Engineer: The target is the MJ1316 RNA cyclic group end recognition domain-containing protein from unclassified Euryarchaeota.

Target sequence: MRGTMRRTAREVLNGLRWGGEDRLPLATLWYRDRARPEGVRVIRGSEITGLERRYFTTVSGRLPYYKIERIECAGEVVFDR

Starting minibinder: DIEEIIEEIEAQIEAVEREVPADDEFNRQEFRDEKRAFREWRREYYELEENGPELLSEEEFEERLARVERVLATILADLKNLLEDIRDLKAEQ

A model of the two together, with the target as the first chain:
């Protein structure tokens, strides 16, 4: 019974954008980045320009969903690995 | 233990190779990038182990080992997450 018991990062982001009023701009994403000492960088939901099947987009390009470690929306954790 | 992380990465690479769809060009490129990073950092580890004690202070050697371990751990996490996302996409189809 996979999928129905745990939402993927992609499903969470789409839920925030399309699941009522658009709450994606209120989201904060922790995104894996080896160049950073802490290993992650912050992407704000307002920076997201598209949510595709295999990747999401920002002005800087295409980013894979699998590197998202954590998503918070309005201070609540809505995705964590 | 860095050697254990390397073994886990190798196992994850085999799993991703078996499961990544041939037509998923985006994730296949991401996978190639992860494999390249692994090969580079695995080499860094073995070179550090071979030459580091002779050329580096104990503090520098330990700092470099810690960095290698941290980077390899992120590669392992990325590969596990990639495999999970591949499996989830396949289940949706």

Analyst: Every structure and every effect on binding here comes from computation, not measurement.

Engineer: What does N81S in the binder do to the strength of the complex?

Analyst: It is predicted to strengthen it. On helix 3, serine gives up asparagine's hydrogen bond to the target's Y66 backbone and makes one to target R32, still touching target Y66 and R81. The shorter side chain may let the helix settle closer, since binder A77 now reaches that same R32. This becomes the running best.

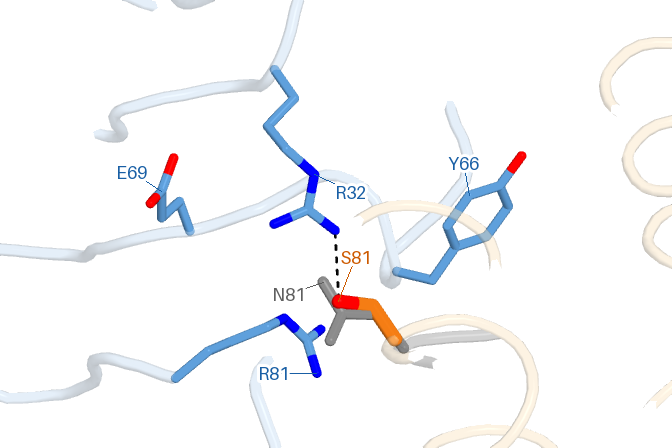
N81S near target R32, Y66, E69 and R81, with the old side chain gray, the new one orange and target residues blue. Dashes in these pictures mark polar contacts in a single prediction; only those that persist from model to model count as bonds in the text.

Engineer: Is complex formation favoured or disfavoured by E34Y?

Analyst: Strongly disfavoured, in the prediction. This helix 2 glutamate forms salt bridges with target R34 and K67 and a hydrogen bond with target Y66. Tyrosine is bulkier and uncharged, which probably suits that positive patch poorly, and no reliable complex emerges.

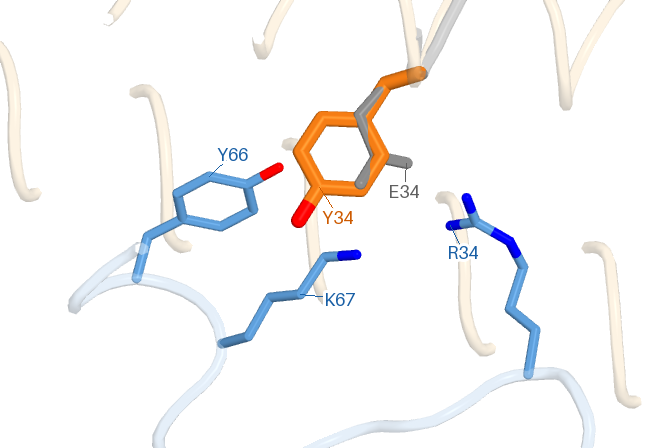
E34Y overlaid on the earlier pose, beside target R34, Y66 and K67.

Engineer: Would you class E30H as enhancing, neutral or detrimental for affinity?

Analyst: Neutral, as modelled. Histidine on helix 2 still rests against target P64 and Y66, but loses glutamate's hydrogen bond to the tyrosine, which suggests that bond is dispensable. The change is not carried forward.

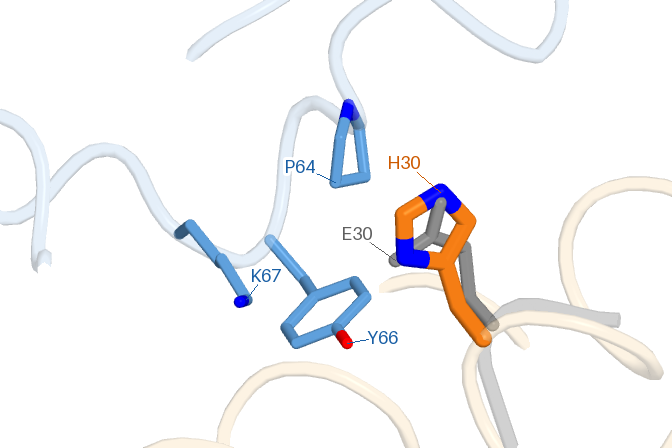
E30H beside target P64, Y66 and K67.

Engineer: With D78Y, D85M and D88W together, would the binder hold on more firmly?

Analyst: No, far less firmly by prediction, with no dependable pose. On helix 3, D78 pairs with target R32 and R34, D85 pairs with target R81 and hydrogen-bonds to the target's Y66 backbone, and D88 touches target T8. Replacing these acids with large hydrophobic groups plausibly spoils both charge and fit, but no single change can be blamed.

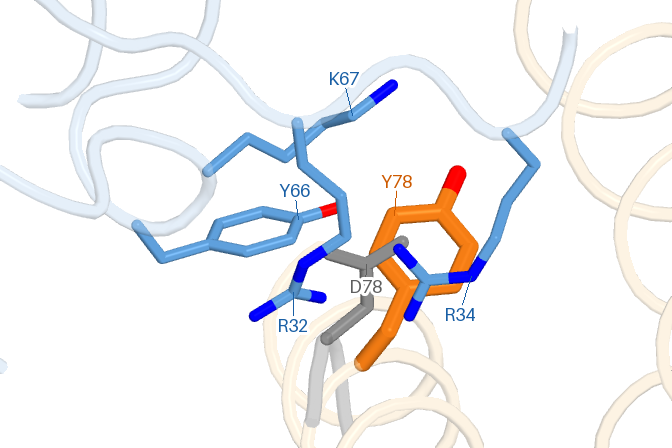
D78Y with target R32, R34, Y66 and K67.

Engineer: Would you keep the F26H variant or drop it?

Analyst: Drop it; predicted binding suffers badly. F26, on helix 2, lies against target R54, Y55, R62, L63 and P64. Histidine's smaller, more polar ring probably fills that site poorly, and the binder finds no convincing placement.

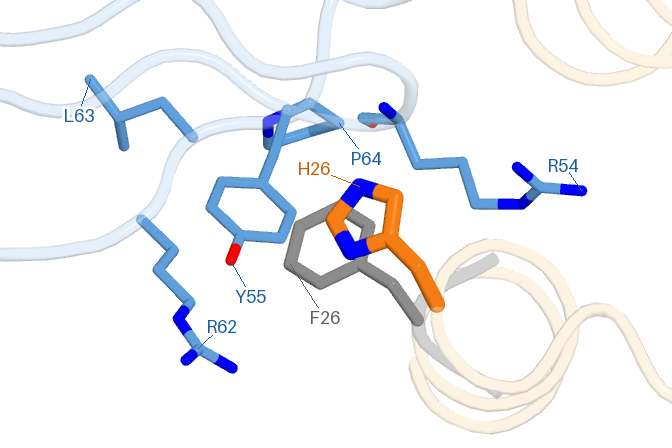
F26H overlaid on the earlier pose, among target R54, Y55, R62, L63 and P64.

Engineer: Does F26E retain, exceed or fall short of the binding of the running best?

Analyst: It is computed to fall short. Glutamate still touches target R54 and Y55 but leaves L63 and P64. A new salt bridge with target R62 may partly offset the lost ring.

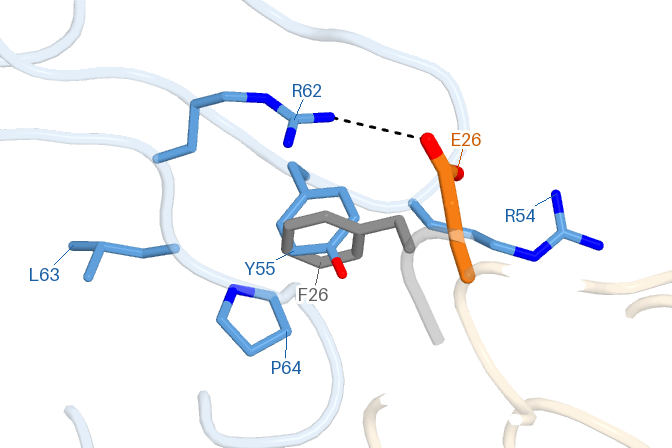
F26E among target R54, Y55, R62, L63 and P64.

Engineer: How do E34I, T74Y and L89A together affect the strength of the complex?

Analyst: They are predicted to weaken it greatly, leaving no trustworthy pose. Isoleucine cannot make E34's salt bridges. On helix 3, tyrosine adds bulk where T74 meets target R32 and R34, and alanine trims the leucine touching target R53. Any of these could contribute.

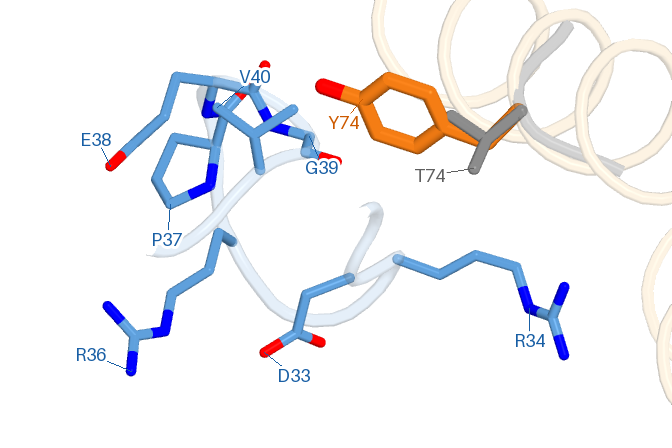
T74Y overlaid on the earlier pose, near target D33, R34, R36 and P37.

Engineer: Does F26L favour or disfavour complex formation?

Analyst: It strongly disfavours it in the model. Leucine keeps contact with target R54 and Y55 but loses R62, L63 and P64. Hydrophobicity alone seems insufficient without the reach of the flat ring.

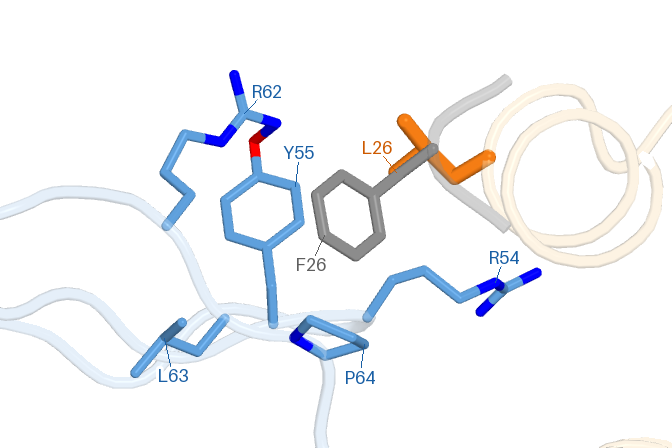
F26L among target R54, Y55, R62, L63 and P64.

Engineer: Is D88P enhancing, neutral or detrimental?

Analyst: Neutral for predicted affinity. Proline touches target T8 just as aspartate does. It usually disturbs helices, but may be tolerated this near the end of helix 3. The running best keeps D88.

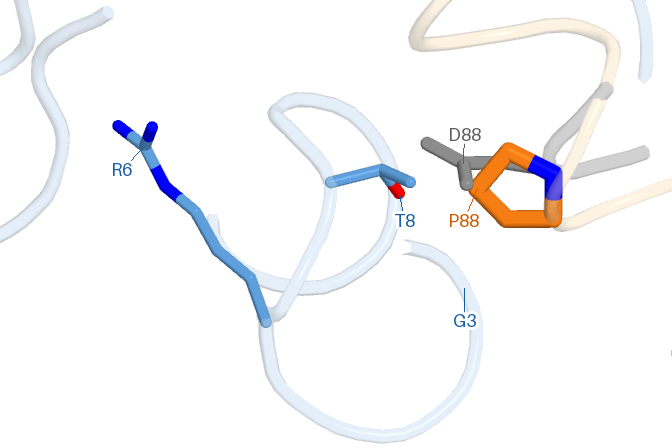
D88P near target G3, R6 and T8.

Engineer: Would D24G, D78E and A91K together give a firmer hold?

Analyst: No, a much looser one is expected, and no credible complex forms. Glycine removes a binder loop's salt bridge to target R54. Glutamate keeps D78's charge but lengthens a side chain nestled among target R32, R34, Y66 and K67. Lysine adds positive charge where A91 has no lasting contact. Their effects cannot be separated.

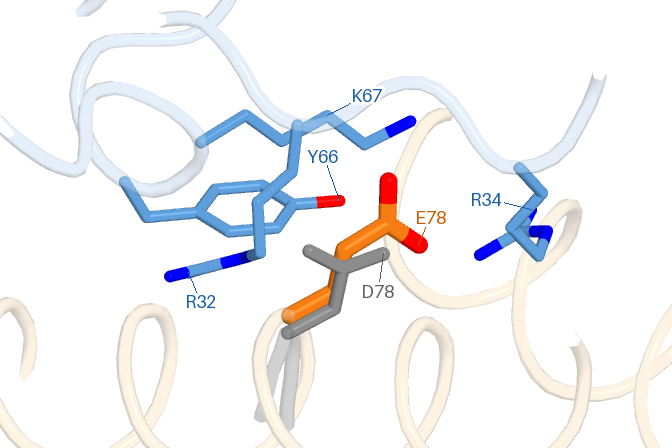
D78E overlaid on the earlier pose, with target R32, R34, Y66 and K67.

Engineer: Keep or drop a variant with R70Q, D85F and E92L?

Analyst: Drop it; modelled binding falls sharply and the pose is unresolved. All lie on helix 3. R70 only grazes target P37, whereas D85 pairs with target R81, and E92 with target R10 and R53. Losing those acids is a plausible cause, though none of the changes is isolated.

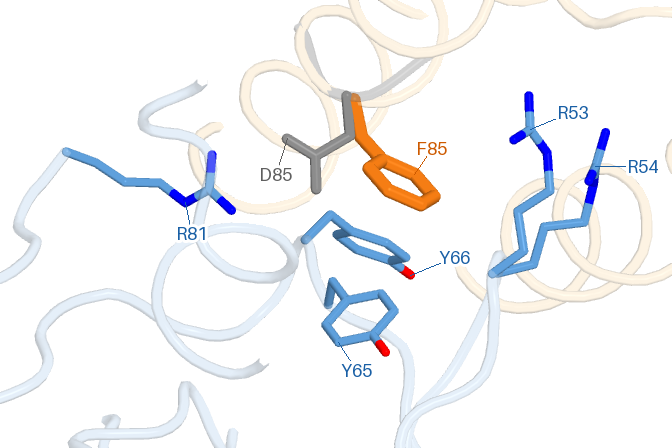
D85F overlaid on the earlier pose, near target R53, R54, Y65, Y66 and R81.

Engineer: How does E34K compare with the running best?

Analyst: Its predicted binding falls far short, with no reliable placement. Lysine puts a positive charge where glutamate pairs with target R34 and K67. Together with the tyrosine result, this suggests the position needs its acid.

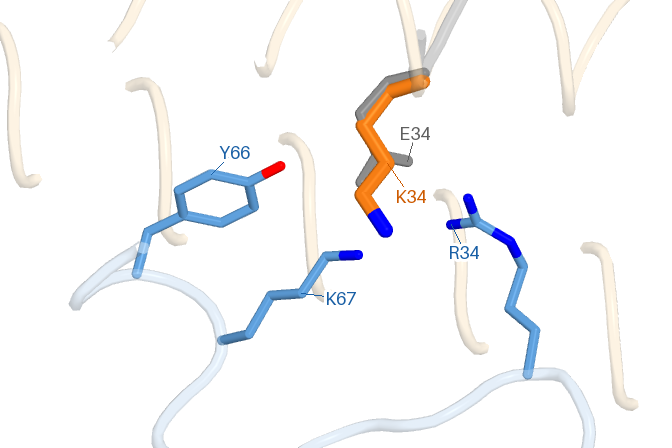
E34K overlaid on the earlier pose, beside target R34, Y66 and K67.

Engineer: What does L89W do to the strength of the complex?

Analyst: It strengthens it, by prediction. Leucine rests on target R53, while tryptophan only brushes target R10 and R54. Aromatic rings can stack with arginines, but such light contacts do not clearly explain the gain. Elsewhere, binder R70 gains a hydrogen bond to the target's P37 backbone, while binder E30 and E92 lose polar links. The running best now carries N81S and L89W.

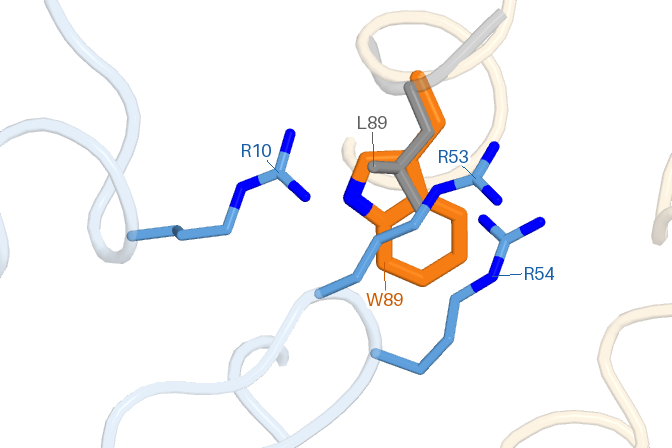
L89W near target R10, R53 and R54.

Engineer: On this background, is complex formation favoured or disfavoured by E30H?

Analyst: Neither, as computed. Glutamate already lacks its hydrogen bond to target Y66 here, and histidine makes the same contacts with target P64 and Y66. E30 stays.

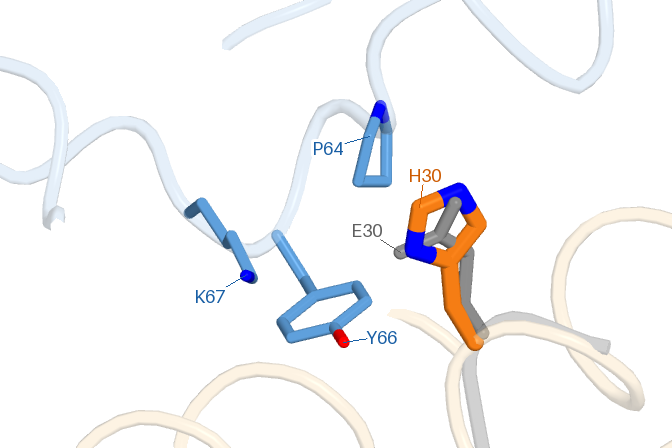
E30H with target P64, Y66 and K67.

Engineer: How would you classify the effect of the binder change E69K?

Analyst: Strongly detrimental to predicted affinity. Neither residue at this helix 3 position touches the target consistently, so direct contacts do not explain it. Added positive charge may be unwelcome near an arginine-rich surface, and binder D85 does lose its salt bridge with target R81.

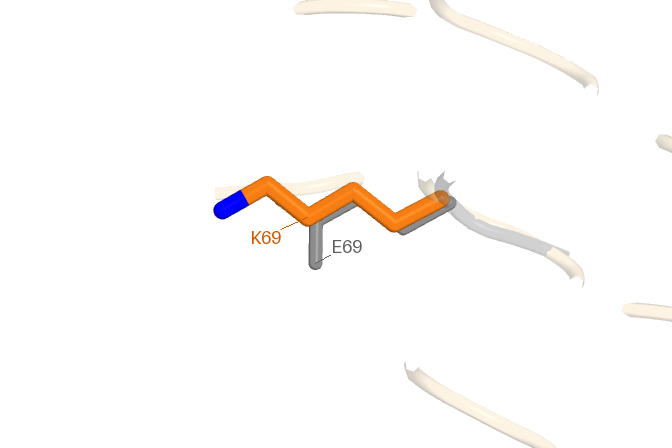
E69K, with no target residue close enough to be drawn.

Engineer: Would the binder grip more firmly with F26Y?

Analyst: No, much less firmly in the model. Tyrosine keeps target R54 and Y55 but loses R62, L63 and P64. The extra hydroxyl may stop the ring from seating as phenylalanine does.

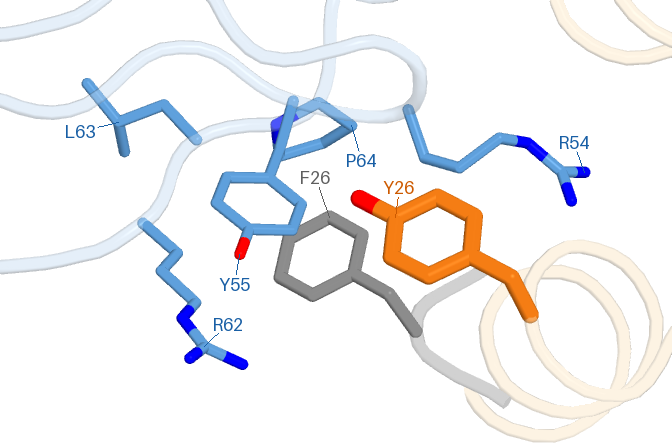
F26Y among target R54, Y55, R62, L63 and P64.

Engineer: Would you keep or drop L82K?

Analyst: Drop it; computed binding suffers heavily. Lysine on helix 3 still touches target Y66, as leucine does, but binder E30, E34 and D78 lose contacts with that tyrosine. Leucine probably supports the surrounding packing in a way a flexible, charged side chain cannot.

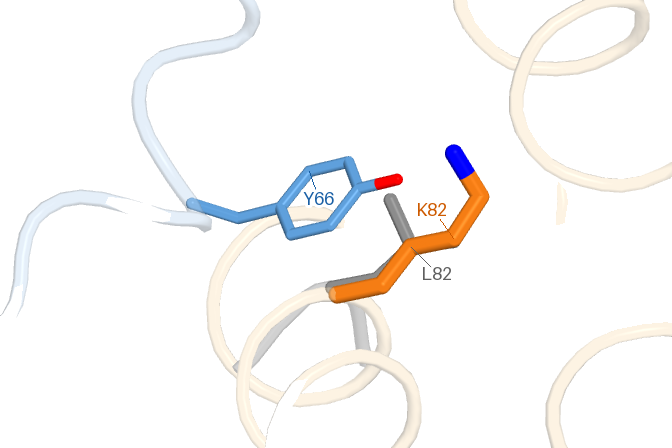
L82K beside target Y66.

Engineer: Do N27G, Y46E and A73E together retain, exceed or fall short of the running best?

Analyst: They exceed its predicted binding, and all are carried forward. On helix 2, glycine gives up N27's hydrogen bond to the target's R54 backbone and barely meets that residue. Positions 46 and 73, on helices 2 and 3, make no steady target contact before or after, though their new negative charges may complement the target. Binder D85 gains a salt bridge with target R54 and E92 regains one with target R53, while binder F26 leaves target R62 and L63. No change can be credited alone.

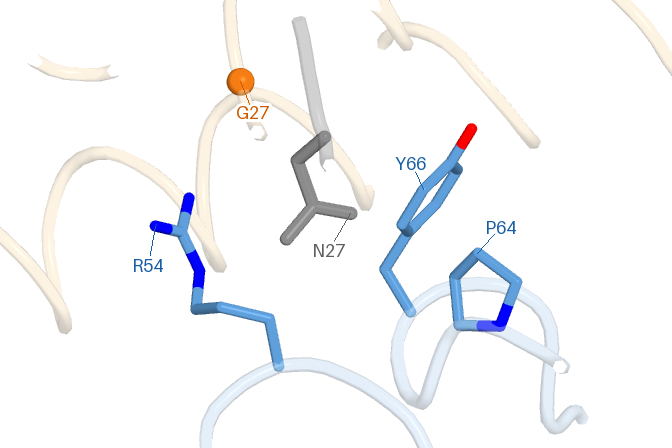
N27G near target R54, P64 and Y66.

Engineer: With those in place, what does F26L do to the complex?

Analyst: It is predicted to weaken it greatly. Leucine holds on to target R54 and Y55 but loses P64, a contact also missing with glutamate and tyrosine. F26 stays.

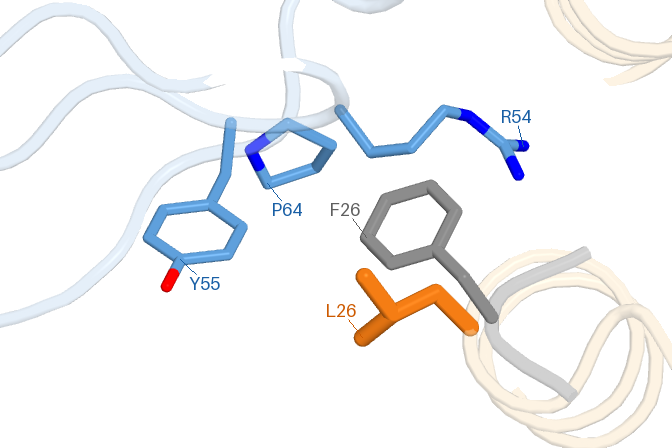
F26L beside target R54, Y55 and P64.

Engineer: Which design is best overall?

Analyst: The one with N27G, Y46E, A73E, N81S and L89W. Its modelled interface is confident, and its predicted binding is far better than that of the start.

Final sequence: DIEEIIEEIEAQIEAVEREVPADDEFGRQEFRDEKRAFREWRREYEELEENGPELLSEEEFEERLARVERVLETILADLKSLLEDIRDWKAEQ

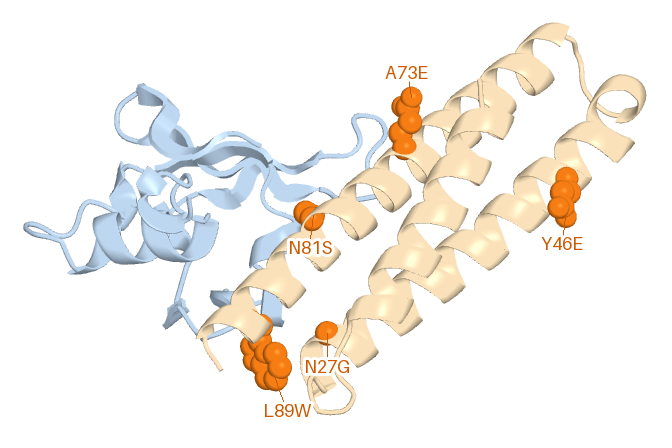
The final complex, with the target pale blue, the binder pale orange and side chains that differ from the start as orange spheres.

Engineer: What does this target want from a binder?

Analyst: The predictions favour an acidic face with closely fitted hydrophobic residues. Binder E34 pairs with target R34 and K67, and D78 with target R32 and R34. Binder D24 and D85 meet target R54, E84 meets target R81, and E92 meets target R10 and R53. Of these acids, only E34 is tested alone.

They also favour phenylalanine at binder position 26, against target R54, Y55 and P64, and leucine at 82, against target Y66. A small serine suits 81, near target R32, and tryptophan suits 89, beside target R53 and R54. Binder positions 30 and 88 tolerate the replacements tried.

The predictions argue against replacing F26, even with a similar residue, against trading several interface acids for hydrophobic groups, and against lysine at binder positions 34, 69 or 82.